# Side-chain swaps in a minibinder against ketosteroid isomerase

The target was bacterial ketosteroid isomerase.

Target sequence: MSEMEMLIDRFYLAFAARDAGAMATCYHQDVHFRDEVFDLKGAEASGMWRMLCAKGKDMRIQHSDIHTEGDVVHAHWEAHYTFGATGRHVHNIIEATFRFSDGKIIEHTDQFDFHNWSKQALGTTGLLLGWTPYLRSKVQSKAAAQLKAYLNKNQ

Starting minibinder: SVFEELMFILEGVRRLIRALPGYSPEQQKEMRRMMRAVLDKVEEMVYYYADEDGRLTQEQKKLLLKKVKALREKIPQ

Co-folded model of the target and the binder:
Amino acid sequence: MSEMEMLIDRFYLAFAARDAGAMATCYHQDVHFRDEVFDLKGAEASGMWRMLCAKGKDMRIQHSDIHTEGDVVHAHWEAHYTFGATGRHVHNIIEATFRFSDGKIIEHTDQFDFHNWSKQALGTTGLLLGWTPYLRSKVQSKAAAQLKAYLNKNQ
Amino acid sequence: SVFEELMFILEGVRRLIRALPGYSPEQQKEMRRMMRAVLDKVEEMVYYYADEDGRLTQEQKKLLLKKVKALREKIPQ
């Protein structure tokens, strides 16, 4: 494995151990993280992982298929957890890409099937509306508010 | 509750109908098809939960079916 591939392996091992501090050391100070739900920069990106580690007591993750194409590292990872708002079990399947600056993650993009996630997390509502920008926007807004509240409380 | 969940879904369809003009003609065609499929599924669920399962009252059934009909009529051809 390359040095950057080993960094990504370390990132996911830290996440599995709920070691948010170790995860944060993998990030460049100007990192940009985005997925289907969040779009975050800098300390807010590390803060989101810290929130997930703190709130996700039953979360289990596996990662695999770390490989490099040009200057981008790819990884596959999966999460199993209880979605707190509904009590429903989620098995999310994520494809990640990473770019680097100064030996640290500067860009991190996660991609997953939002409709499939919403069916699991939200039940019938997700099944019937998960294809819509309406439900996606509502989920994004609620997630942003929850992160803001978490960061304000845990200065 | 089943009633509150179905009402939320129907509100989502109502908002999508009002938002339709902001999309491309190709997107609107696909969105109309999908909205009709959602309304068909909600109607099926209303009959099931009211007449077989019992988690909807007959009064709730009538309200939900009225909303489905009204929304179906509001979707442009």

All structures and effects on binding described here were computed rather than measured, so any of them could be mistaken.

## Step 1: Arg15→Ser

Arg15, on the binder's first helix, lay against the target's Tyr134. With Arg15→Ser, the predicted affinity of the binder for the target rose sharply.

Serine still touched Tyr134, while the binder's Glu5 stopped packing against target Thr124. A short side chain may have let the helix sit beside the tyrosine ring without having to accommodate a long, flexible, charged arginine. This variant became the parent, the design on which further swaps were made.

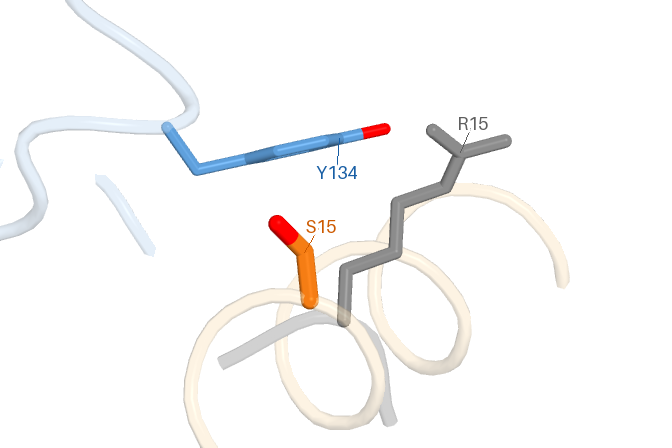
Arg15→Ser beside Tyr134, with the old side chain in gray, the new one in orange and the target's residue in blue. The close-ups each come from a single predicted structure, whose polar contacts are dashed; the text counts only contacts that most of the models share.

## Step 2: Leu16→Tyr

Next along the first helix, Leu16 contacted the target's loop residues Trp131 and Thr132. In the prediction, Leu16→Tyr seemed to diminish affinity greatly.

The variant could not be placed reliably on the target, so there were no new contacts to read. A rigid phenol ring was probably too bulky for the space against that loop. The parent kept its leucine.

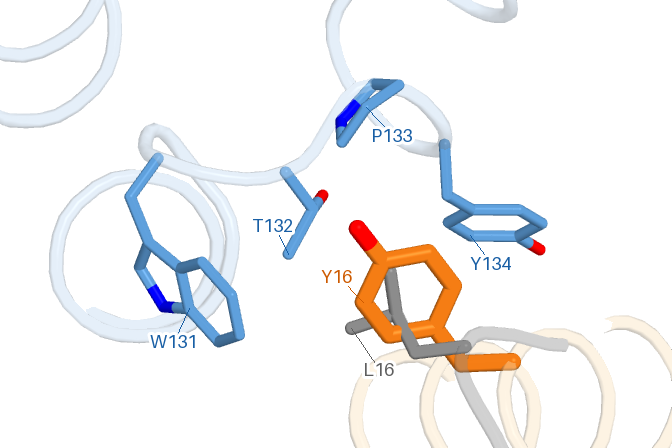
Leu16→Tyr with target residues Trp131, Thr132, Pro133 and Tyr134.

## Step 3: Lys41→Ile

Lys41, on the binder's second helix, rested on the target's Leu128. Carrying Lys41→Ile, the binder fell far short of the parent in modelled binding.

No trustworthy bound arrangement emerged, and the swap was dropped. Isoleucine might look a natural partner for leucine, but lysine offers a flexible hydrocarbon stem with a charged tip that can stay in water, a combination that may have suited this spot better.

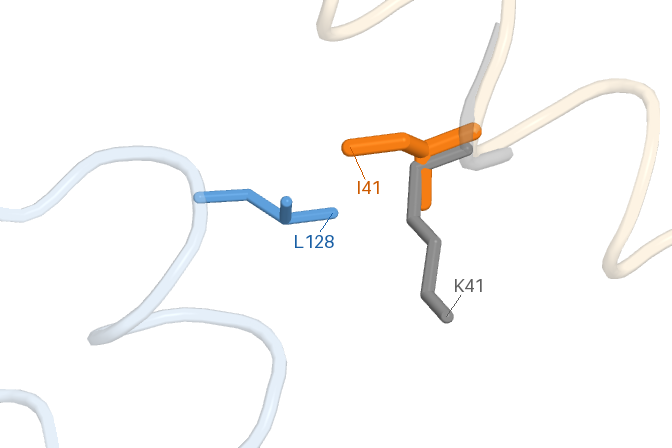
Lys41→Ile next to the target's Leu128.

## Step 4: Ile9→Leu

Ile9 pointed from the first helix into a helical patch of the target made of Thr124, Thr125, Leu128 and Leu129. Following Ile9→Leu, the binder was predicted to bind far more weakly.

Its position on the target became uncertain. The two residues are isomers that branch at different carbons, so the patch likely depended on a particular shape as well as on hydrophobicity. Ile9 stayed.

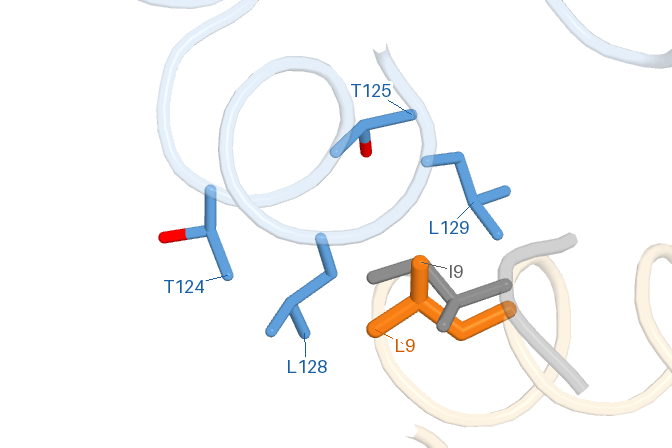
Ile9→Leu among target residues Thr124, Thr125, Leu128 and Leu129.

## Step 5: Gly12→Tyr, Ser15→Val and Met34→Asp

On the first helix, Gly12 grazed the target's Leu129 and Tyr134, and Ser15 met the same tyrosine; on the second, Met34 lay against target Trp131. With Gly12→Tyr, Ser15→Val and Met34→Asp together, computed affinity fell steeply.

The complex was too uncertain to interpret, and none of the swaps was kept. A ring in place of glycine could have crowded the interface, and a carboxylate is a poor partner for a tryptophan face, but this step could not separate the effects.

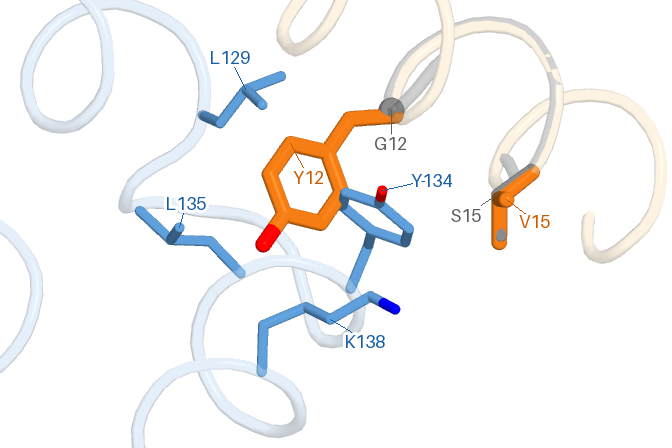
Gly12→Tyr and Ser15→Val, with the variant laid onto the parent's pose, near target Leu129, Tyr134, Leu135 and Lys138.

## Step 6: Tyr23→Phe

Tyr23 sat in a binder loop and only brushed the target's Pro133. Tyr23→Phe, which removed just the hydroxyl, appeared to cut predicted affinity severely.

Yet phenylalanine packed against Pro133, and the binder's Glu5 gained a hydrogen bond to the backbone of target Thr124. These contacts did not explain the loss. The tyrosine was retained.

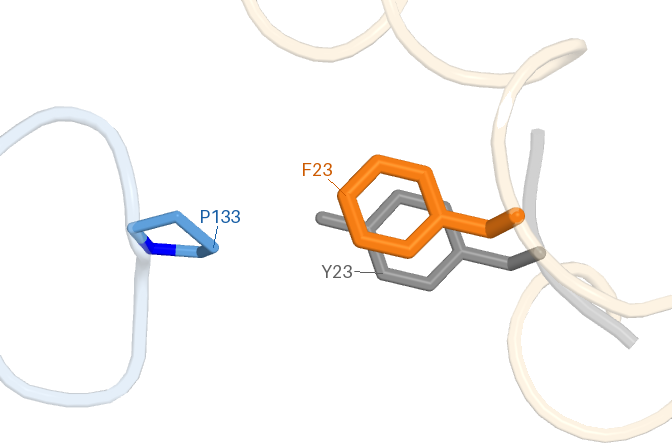
Tyr23→Phe beside the target's Pro133.

## Step 7: Phe8→Gln, Gly12→Leu and Met35→Val

Phe8, on the first helix, spread across the target's Thr125, Leu129, Tyr134 and Leu135. Nearby Gly12 skimmed Leu129 and Tyr134, and Met35 on the second helix just reached target Trp131. The binder bearing Phe8→Gln, Gly12→Leu and Met35→Val underperformed the parent in predicted binding by a wide margin.

It found no dependable placement and was set aside. Trading a broad aromatic contact for a polar amide was a plausible cause, although added bulk at position 12 or the change at 35 could have contributed.

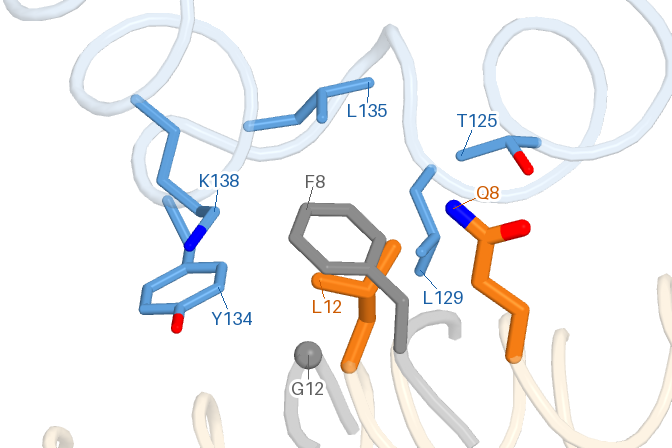
Phe8→Gln and Gly12→Leu with target Thr125, Leu129, Tyr134, Leu135 and Lys138.

## Step 8: Glu5→Met

Near the start of the first helix, Glu5 hydrogen-bonded to both the backbone and the side chain of the target's Thr125. After Glu5→Met, the binder was expected to hold the target more weakly.

Methionine lay against target Thr124, but the hydrogen bonds were gone, and the binder's Ile9 lost its own contact with Thr124. Nonpolar packing apparently could not replace the carboxylate's directional bonds, and the parent was unchanged.

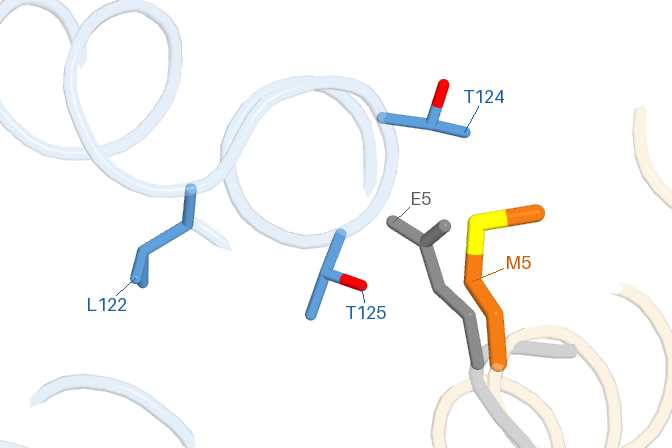
Glu5→Met near target residues Leu122, Thr124 and Thr125.

## Step 9: Glu5→Met, Lys62→Ala and Leu63→Ile

Whereas Glu5 bonded to the target's Thr125, Lys62 and Leu63 on the binder's third helix had no consistent contact with the target. With Glu5→Met, Lys62→Ala and Leu63→Ile, modelled affinity dropped a long way.

Met5 again settled against target Thr124, and the other two positions stayed out of the interface. The loss exceeded that from Glu5→Met alone, suggesting that the third-helix swaps acted indirectly, perhaps through the binder's own packing. All three were discarded.

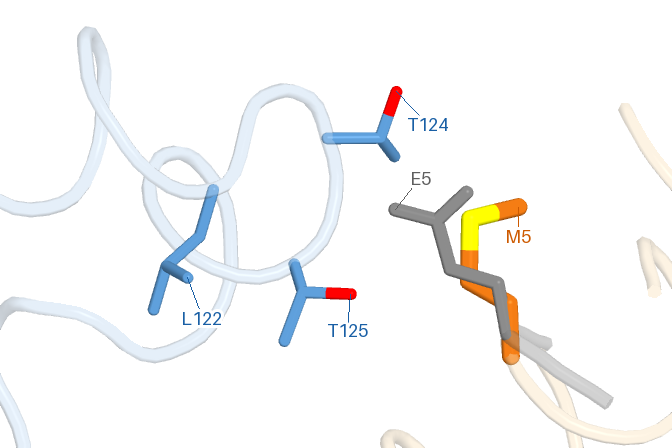
Glu5→Met in the triple variant, with the target's Leu122, Thr124 and Thr125.

## Step 10: Met34→Lys

Met34 reached from the second helix to the target's Trp131. Met34→Lys seemed to enhance affinity in the calculation.

Lysine kept the contact with Trp131. Its methylenes can lie along an indole much as methionine does, and its positive charge may have interacted favorably with the ring's electrons. That would fit the poor showing of the Asp34 variant, although other swaps were present there. The design with Ser15 and Lys34 became the parent.

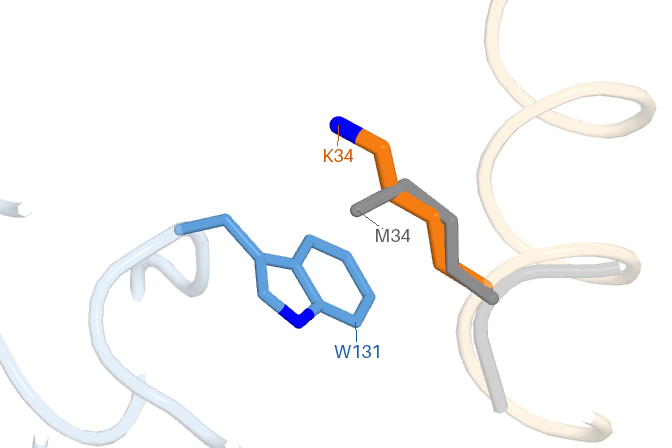
Met34→Lys alongside the target's Trp131.

## Step 11: Glu5→Asn, Leu16→Tyr and Lys41→Met

In the parent, Glu5 hydrogen-bonded to target Thr125, Leu16 met target Trp131 and Thr132, and Lys41 leaned on target Leu128. Carrying Glu5→Asn, Leu16→Tyr and Lys41→Met, the binder trailed far behind the parent in computed binding.

No reliable complex was obtained, and the swaps were dropped. Leu16→Tyr had been very costly alone and may have sufficed here, so little could be concluded about Asn5 or Met41.

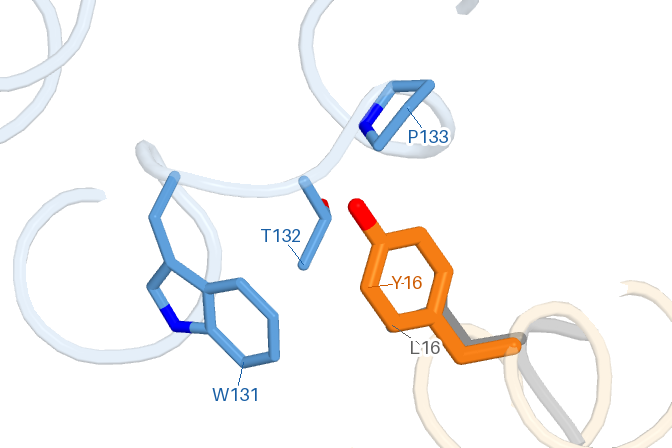
Leu16→Tyr in the triple variant, beside target Trp131, Thr132 and Pro133.

## Step 12: Phe8→Gly, Glu11→Gln and Leu16→Phe

These positions all lay on the first helix. Phe8 covered the target's Thr125, Leu129, Tyr134 and Leu135, Glu11 lightly touched that tyrosine, and Leu16 abutted target Trp131 and Thr132. Following Phe8→Gly, Glu11→Gln and Leu16→Phe, predicted binding was much weaker.

The binding geometry was left unresolved. Glycine removed a large contact surface and tends to loosen helices, while phenylalanine may have crowded position 16 much as tyrosine seemed to. Neither effect was isolated, and the parent stood.

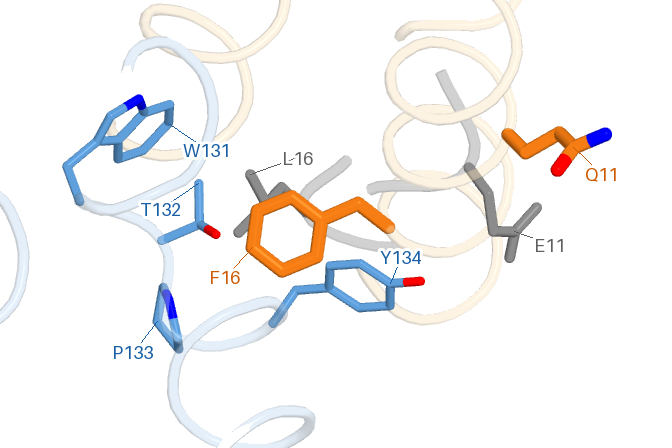
Leu16→Phe and Glu11→Gln with the target's Trp131, Thr132, Pro133 and Tyr134.

## Step 13: Met45→Ser

Met45, farther along the second helix, made contact with the target's Thr124. With Met45→Ser, the binder's expected affinity fell.

Serine made no lasting contact with the target, most likely because it was too short to span the gap that methionine had bridged. Met45 was kept.

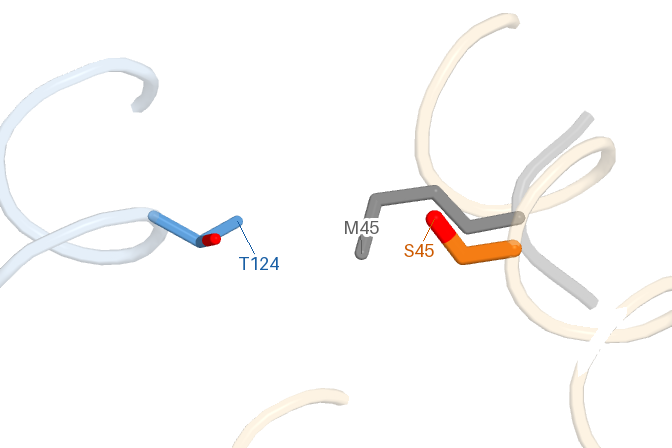
Met45→Ser opposite the target's Thr124.

## Step 14: Glu5→Tyr

The binder's Glu5 still held target Thr125 through backbone and side-chain hydrogen bonds. Glu5→Tyr appeared to reduce modelled affinity drastically.

The variant had no well-defined position on the target and was not carried forward. Tyrosine can form hydrogen bonds, but a neutral hydroxyl on a large ring probably could not reproduce the geometry of the carboxylate.

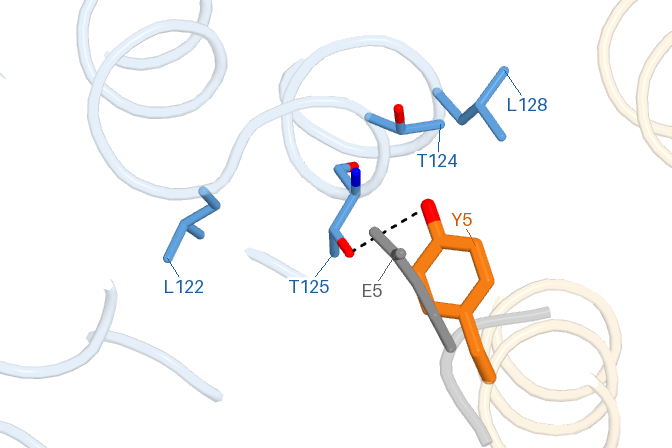
Glu5→Tyr with target residues Leu122, Thr124, Thr125 and Leu128.

## Step 15: Met31→Trp

Met31 was another second-helix residue lying against the target's Trp131. The binder carrying Met31→Trp roughly matched the parent in predicted binding.

The new ring touched target Pro133 as well as Trp131, but the binder's Leu16 lost its contact with Trp131. The gain and the loss may have offset each other. With no clear advantage from the swap, the parent kept Met31.

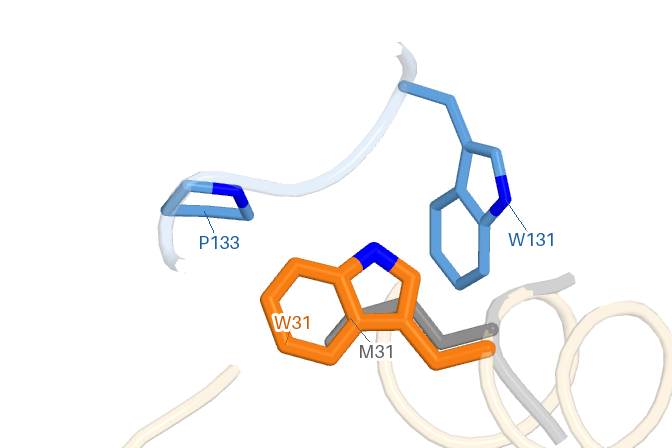
Met31→Trp near the target's Trp131 and Pro133.

## Step 16: Leu16→Val, Met35→Ala and Val38→Ile

Leu16 on the first helix contacted the target's Trp131 and Thr132; on the second, Met35 now rested on Trp131 too, and Val38 on target Leu128. Following Leu16→Val, Met35→Ala and Val38→Ile, the binder was predicted to bind more strongly.

Val16 kept both loop contacts, Ala35 had no regular target partner, and Ile38 reached Trp131 as well as Leu128. Elsewhere, the binder's Phe8 picked up target Lys138, and its Glu11 settled against target Tyr134. Trimming two side chains and extending a third may have improved the fit around the tryptophan, though no single swap could be credited. All three passed into the new parent.

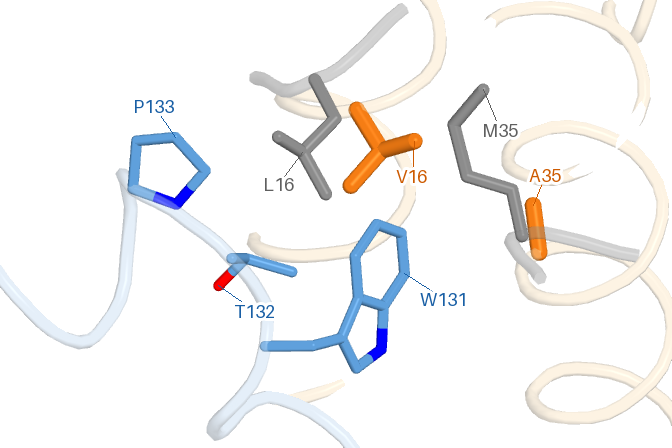
Leu16→Val and Met35→Ala with target Trp131, Thr132 and Pro133.

## Step 17: Gly12→Tyr

Gly12, midway along the first helix, made only glancing contact with the target's Leu129 and Tyr134. With Gly12→Tyr alone, computed affinity plunged.

The variant could not be seated convincingly, and glycine stayed. Its lack of a side chain probably allowed the helix to approach the target closely, which would also fit the combined variants that put tyrosine or leucine here. A light contact need not mean spare room.

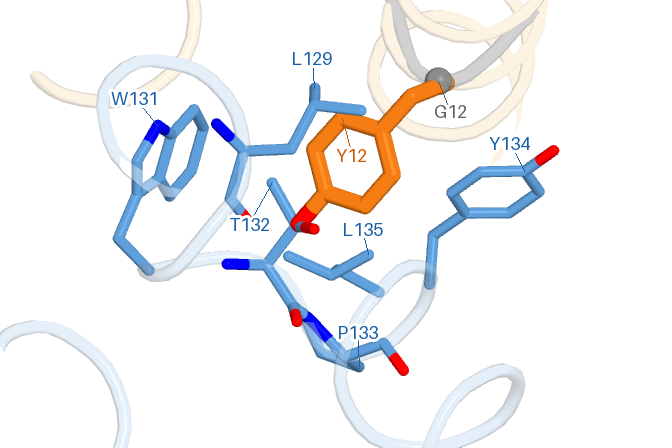
Gly12→Tyr, with the variant laid onto the parent's pose, among target Leu129, Trp131, Thr132, Pro133, Tyr134 and Leu135.

## Step 18: Glu11→Phe, Tyr23→Leu and Lys41→Tyr

The binder's Glu11 lay against target Tyr134, its loop residue Tyr23 grazed target Pro133, and its Lys41 rested on target Leu128. Together, Glu11→Phe, Tyr23→Leu and Lys41→Tyr seemed to diminish predicted affinity greatly.

Phe11 scarcely reached Tyr134, and Leu23 had no consistent target contact. Tyr41 covered target Thr124 and Leu128, while the binder's Met45 lost Thr124. Other swaps at 23 and 41 had each been very costly alone, so either position could have contributed, as could the looser contact at 11. The variant was not kept.

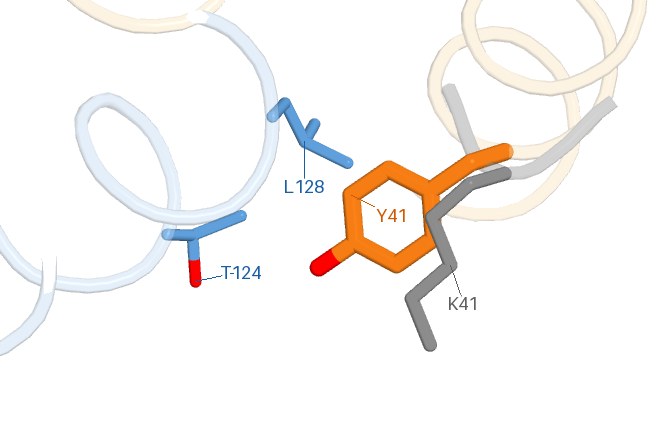
Lys41→Tyr beside the target's Thr124 and Leu128.

## The resulting design

The best design overall came from step 16 and carried Arg15→Ser, Leu16→Val, Met34→Lys, Met35→Ala and Val38→Ile. It ranked far above the starting binder in predicted binding, and its interface was modelled with confidence.

Final sequence: SVFEELMFILEGVRSVIRALPGYSPEQQKEMRRKARAILDKVEEMVYYYADEDGRLTQEQKKLLLKKVKALREKIPQ

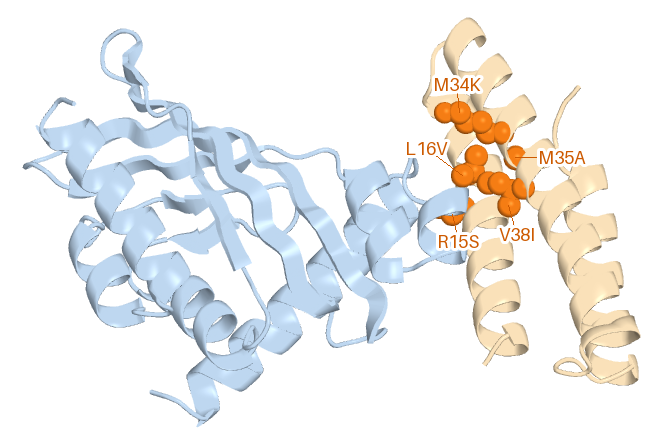
The whole final complex, with the target in pale blue, the binder in pale orange and the side chains that differ from the start as orange spheres.

## What the target wanted from a binder

The predictions favored two binder helices laid over a largely nonpolar target surface running from Thr124 to Lys138. On the first helix, they favored glutamate at 5 to hydrogen-bond with target Thr125, a broad aromatic contact from Phe8, and isoleucine's particular shape at 9. Near target Tyr134, small residues did best, with glycine at 12 and serine at 15, while the binder's Glu11 added packing.

Around target Trp131, the preferred arrangement combined the binder's compact Val16 and Ile38 with flexible Met31 and Lys34 and a small Ala35, although the swaps at 16, 35 and 38 were supported only as a set. Position 31 also tolerated tryptophan. Long, flexible side chains completed the second helix's contacts, Lys41 against target Leu128 and Met45 against target Thr124.

The predictions argued against bulk at binder position 12, aromatic rings at 16, replacing Glu5 or Lys41, and shortening Met45. They also advised caution with conservative-looking swaps, since Ile9→Leu and Tyr23→Phe each carried a large predicted cost.